# Fitting a small helical binder to a lysine-rich surface

The target, an HTH hxlR-type domain-containing protein from Methanococcus maripaludis, poses a mixed chemical problem. Its site scatters aromatic and aliphatic groups among lysines and asparagines, so a binder must cover nonpolar patches without stranding the charges and hydrogen-bonding groups beside them.

Target sequence: MLLKLIAKTHASEIIKSLEKNDELHFGGICKYVEGHKNSINRILQELYDEGIVEKREENYSPKISKSYYKLTDFGKEVSKIIDQLEVLEHRYYEAKNKPL

Starting minibinder, 78 residues: GPESKLSPENLEIVRRVVEDFKRDNPDSTDLFPYFDEILEVAEDRLGGSASSEDVEEEVQDQLQGVLDERAEARRAAQ

All structures and binding effects described here come from computation, not from experiment. Edited residues always belong to the binder, and each variant is compared with the parent sequence, the best design up to that point.

## 1. Y34I and Q60M

Y34I with Q60M ranks worse than the parent sequence. Y34, on helix 2, lies against target K63, and Q60, on helix 3, against target K37. Both replacements remove polar groups near lysines, which may be unfavorable, but the variant cannot be placed reliably enough to tell.

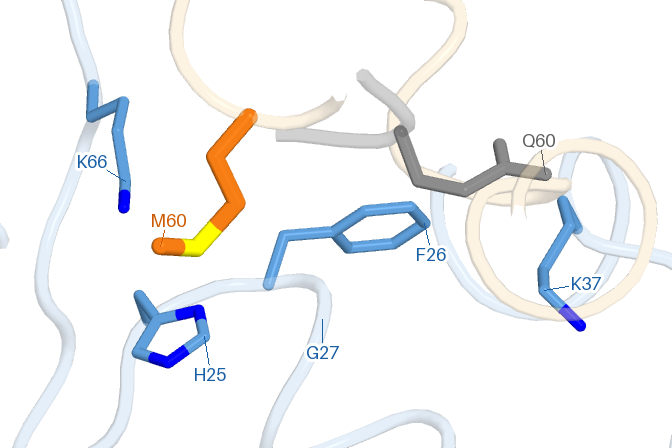
Q60M on the parent's pose near target F26 and K37, with the old side chain gray, the new one orange and target residues blue. Dashes in these pictures mark polar contacts in a single prediction; some don't hold up in repeat predictions, and the text doesn't count them.

## 2. E37L, E58D and Q62Y

With E37L, E58D and Q62Y, predicted affinity is lower. E37 hydrogen-bonds to target S61, E58 pairs with target K66, and Q62 touches target I64. Leucine cannot make that hydrogen bond, aspartate has less reach, and tyrosine needs more room. With the docking uncertain, any could be responsible.

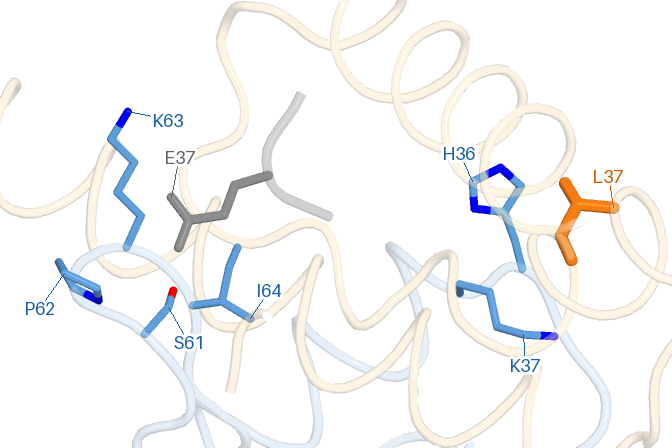
E37L overlaid on the parent's pose, beside target S61, K63 and I64.

## 3. R45F, D61Q and D68Y

The combination R45F, D61Q and D68Y is less likely to bind, by the model. In the parent, D61 hydrogen-bonds to the target's H25 and the backbone of F26 and G27, while pairing with K66. R45 hydrogen-bonds to target Y60, and D68 pairs with target K55. No dependable arrangement emerges, perhaps because the edits erase these salt bridges.

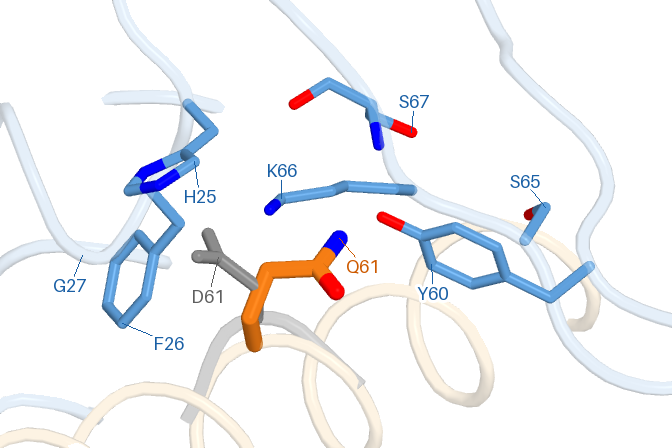
D61Q among target H25, F26, G27 and K66.

## 4. D61E and D68Q

D61E and D68Q together are predicted to destabilize the complex. Glutamate keeps the charge at 61 but adds a methylene, which could push the carboxylate past its backbone partners. Glutamine at 68 also gives up the salt bridge to target K55, and the unresolved pose cannot separate these explanations.

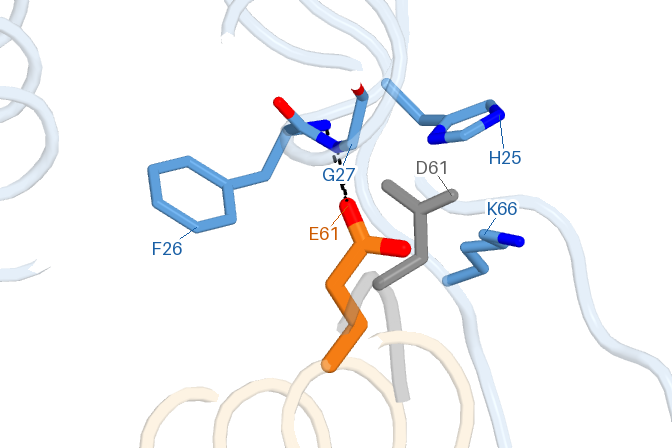
D61E beside target H25, F26, G27 and K66.

## 5. V14A

V14A ranks better and becomes the parent sequence. Neither side chain at this helix 1 position makes steady contact with the target. Elsewhere, binder I38 gains contact with target I64 and binder E72 hydrogen-bonds to target Y48, while binder E53 loses its salt bridge to target K31. The effect seems indirect, possibly through how the helices settle together.

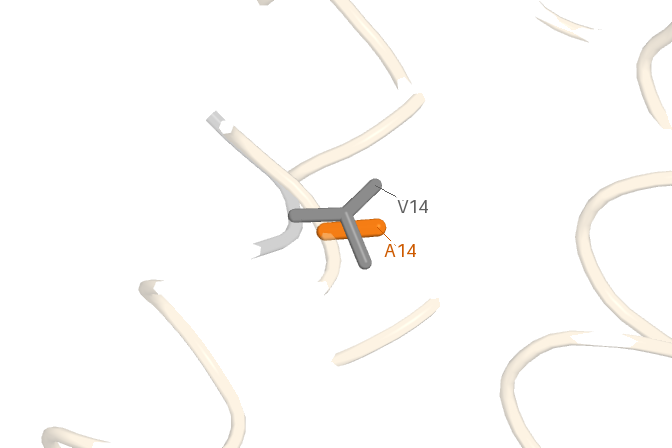
V14A, with no target residue close enough to draw.

## 6. Q64K and V66N

Predicted affinity falls with Q64K and V66N. Q64 rests against target F26 and hydrogen-bonds to target N41 and Y69. Its amide can both donate and accept, whereas lysine only donates. Asparagine at 66 adds polarity where valine grazes target K63 and I64. Either could explain why the model finds no convincing fit.

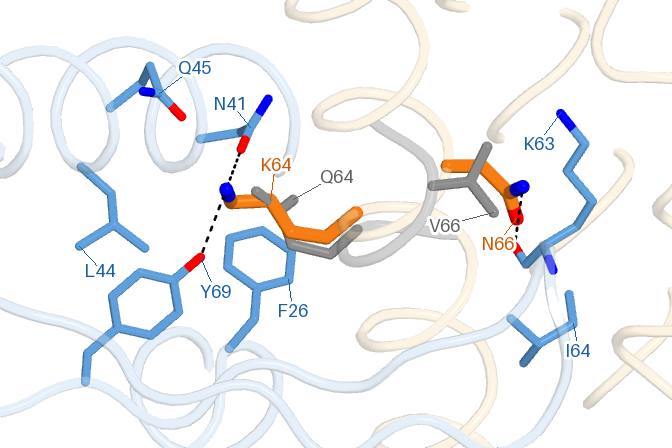
Q64K and V66N near target F26, N41, K63, I64 and Y69.

## 7. N25L

N25L ranks worse. In this loop, leucine makes fuller contact with target N38 than asparagine does, and binder F21 reaches target F26 and K37. However, the backbone of binder D24 loses its hydrogen bond to target N38, binder Q60 leaves target K37, and binder D68 leaves target K55. The added packing apparently does not repay those losses.

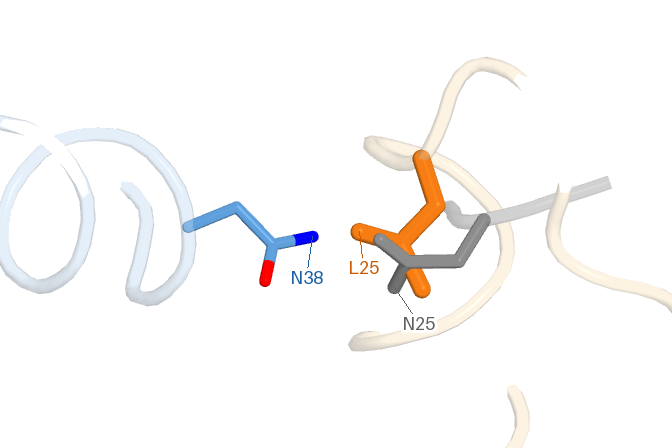
N25L next to target N38.

## 8. R45K, E53R and G65K

R45K, E53R and G65K make a design far less likely to bind, by the model. Lysine replaces the arginine that hydrogen-bonds to target Y60, E53 reverses charge near target K31, and a long cation replaces the glycine beside target S65 and S67. Repulsion and crowding are plausible, though no trustworthy pose confirms either.

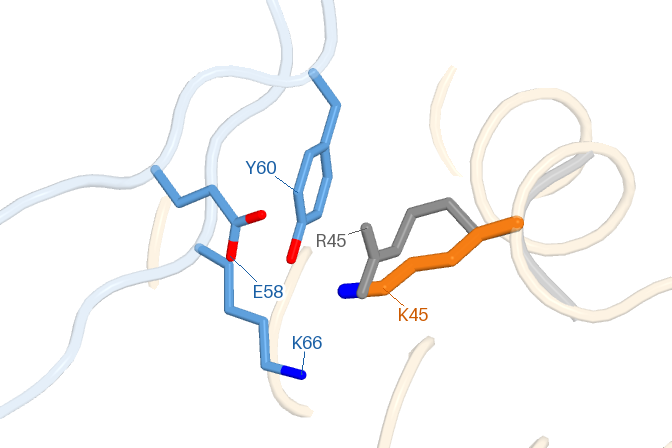
R45K laid onto the parent's pose, near target E58, Y60 and K66.

## 9. I38L and E53Q

For I38L with E53Q, predicted affinity is much lower. Leucine moves the branch point of a side chain touching target I64, and glutamine removes a negative charge that only skirts target K31. These modest changes leave the binder without a settled position, and the contacts do not explain so large a drop.

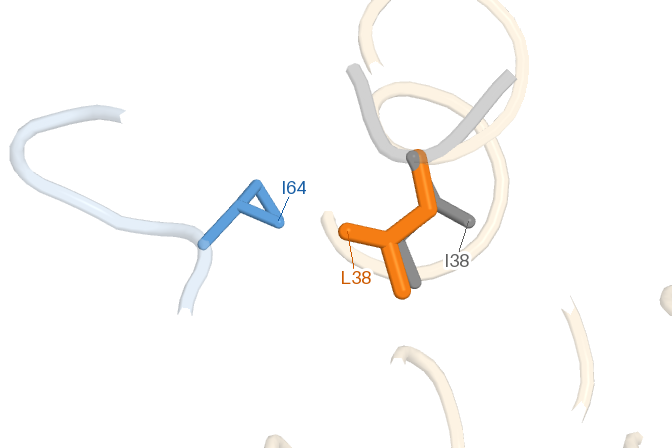
I38L superposed on the parent's pose, beside target I64.

## 10. F35L and Q60T

F35L and Q60T are predicted to stabilize the complex, and both are carried forward. The shorter threonine keeps glutamine's contacts with target F26 and K37, while position 35 has no steady target contact before or after. Binder E53 regains target K31, and binder D68 trades target K55 and S67 for a hydrogen bond to target N41. A subtle reseating seems likely, but neither edit can claim it alone.

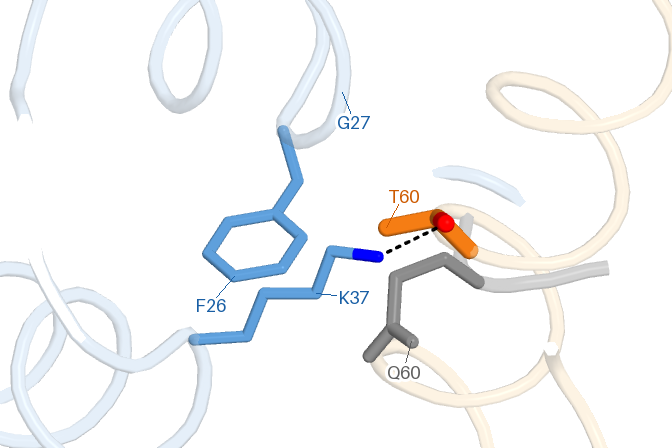
Q60T against target F26, G27 and K37.

## 11. E3S

E3S ranks far worse. This residue in the N-terminal loop has no steady contact with the target, yet the variant no longer docks with any certainty. Losing an acid could matter opposite so many lysines, but no direct contact accounts for the result.

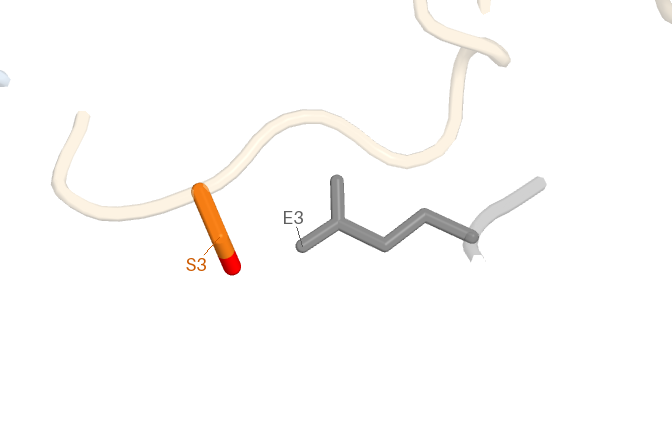
E3S on the parent's pose, with no target residue near enough to show.

## 12. D68T

D68T leaves predicted affinity about the same, so the parent sequence stays. Aspartate hydrogen-bonds to target N41 and Q45, while threonine only rests against target Q45. Those bonds appear to be worth little, perhaps because water can replace them.

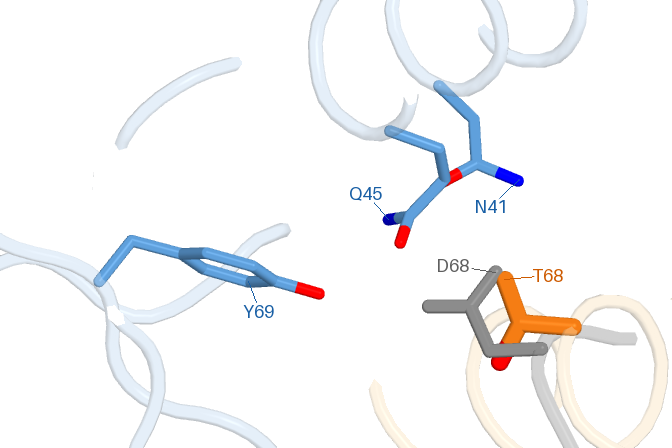
D68T near target N41, Q45 and Y69.

## 13. R45M, D61E and L67N

A large destabilization is predicted for R45M, D61E and L67N. Methionine cannot supply R45's hydrogen bond to target Y60 or its salt bridge to target E58. L67, which brushes target N38, turns polar, and D61 is again lengthened within its tight network. The pose is indeterminate, and suspicion of D61E remains an inference because it never appears alone.

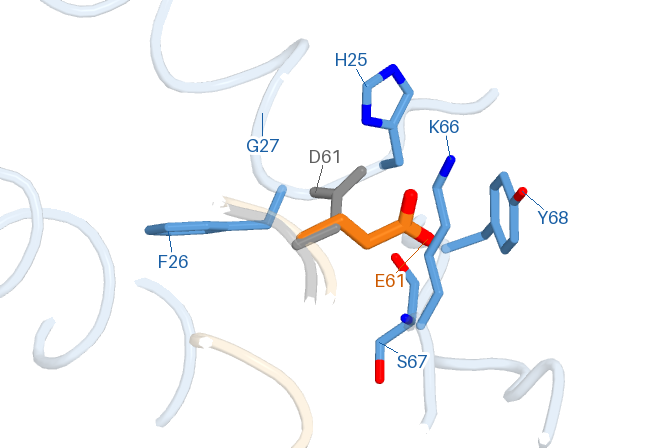
D61E placed on the parent's pose, among target H25, F26, G27 and K66.

## 14. R15I

By the model, R15I is much less likely to bind. R15, on helix 1, has no steady target contact in the parent, so the interface offers no explanation for the loss of a defined pose. Beta-branched isoleucine suits helices less well than arginine and might disturb the binder's own fold.

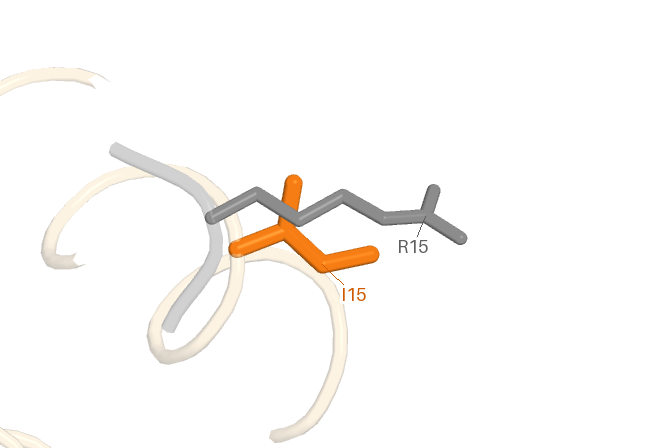
R15I, with no target residue within drawing range.

## 15. Y34F, E57S and E58K

Y34F, E57S and E58K together rank far worse. The ring touching target K63 loses its hydroxyl. Serine cannot maintain E57's salt bridge to target K31, and lysine at 58 puts a like charge opposite target K66. Electrostatics is the likeliest cause, although the variant's placement is too uncertain to show it.

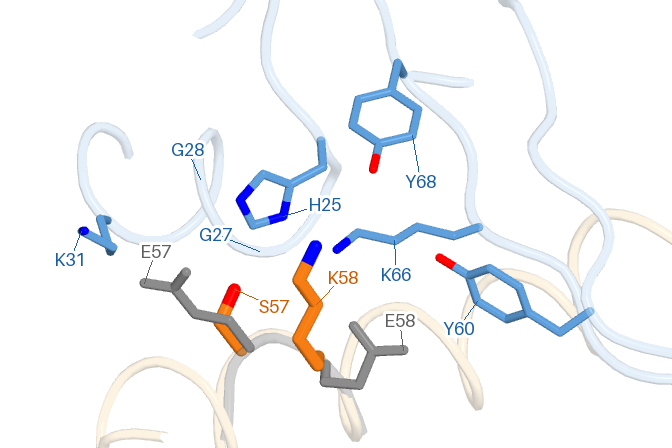
E57S and E58K overlaid on the parent's pose, near target H25, K31 and K66.

## 16. Q62M, V66I and D68T

With Q62M, V66I and D68T, predicted affinity is much higher, and all are kept. Q62 touches target I64, whereas M62 spans both I64 and Y60. I66 settles against target I64, which valine only skims, and T68 has no steady contact.

The binder also shifts. Its F32 meets target F26 and its D30 replaces N25 in hydrogen-bonding to target N38, while its Y34 and E37 lose their contacts with target K63 and S61. Since D68T alone changes little, better nonpolar coverage by M62 and I66 probably drives the gain, though their shares are unknown.

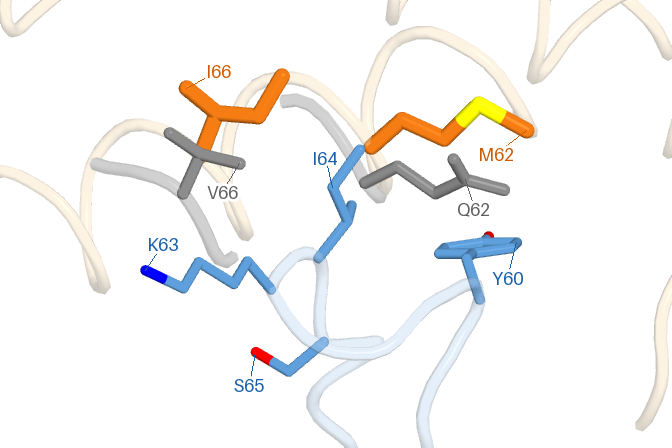
Q62M and V66I beside target Y60, K63 and I64.

## What this target wants

The best design overall is variant 16, carrying V14A, F35L, Q60T, Q62M, V66I and D68T. It ranks far better than the start, with a confidently predicted interface.

Final sequence: GPESKLSPENLEIARRVVEDFKRDNPDSTDLFPYLDEILEVAEDRLGGSASSEDVEEEVTDMLQGILTERAEARRAAQ

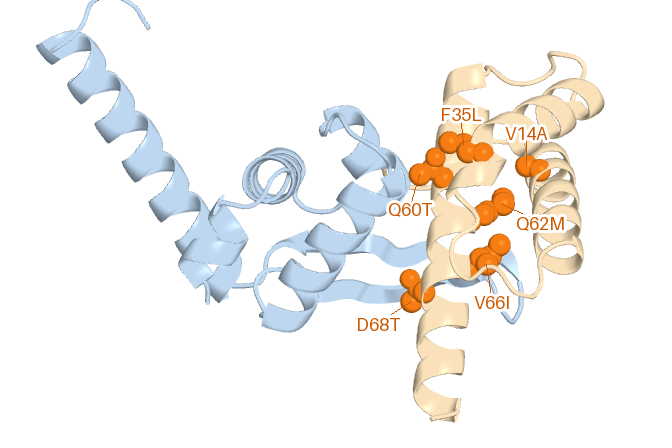
The final complex, with the target pale blue, the binder pale orange and side chains that differ from the start as orange spheres.

The predictions favor an interface carried by helix 3. At its center, the short acid D61 meets the target's H25 and the backbone of F26 and G27, while the amide of Q64 bonds to target N41 and Y69. Acids at binder positions 53, 56 and 58 pair with target K31, K37 and K66, respectively.

Around this polar core, the model favors nonpolar cover: M62 and I66 over the target's Y60 and I64 patch, and compact T60 with aromatic F32 against target F26 and K37. In the final pose, binder L11 and R15 also reach target Y60. Position 68 does not appear to need an acid.

The changes to avoid, judged mostly from combined edits, are lengthening or neutralizing D61, replacing the Q64 amide, and setting positive charges opposite the target's lysines. Positions without steady contacts also deserve care, since single edits there move the predictions in both directions.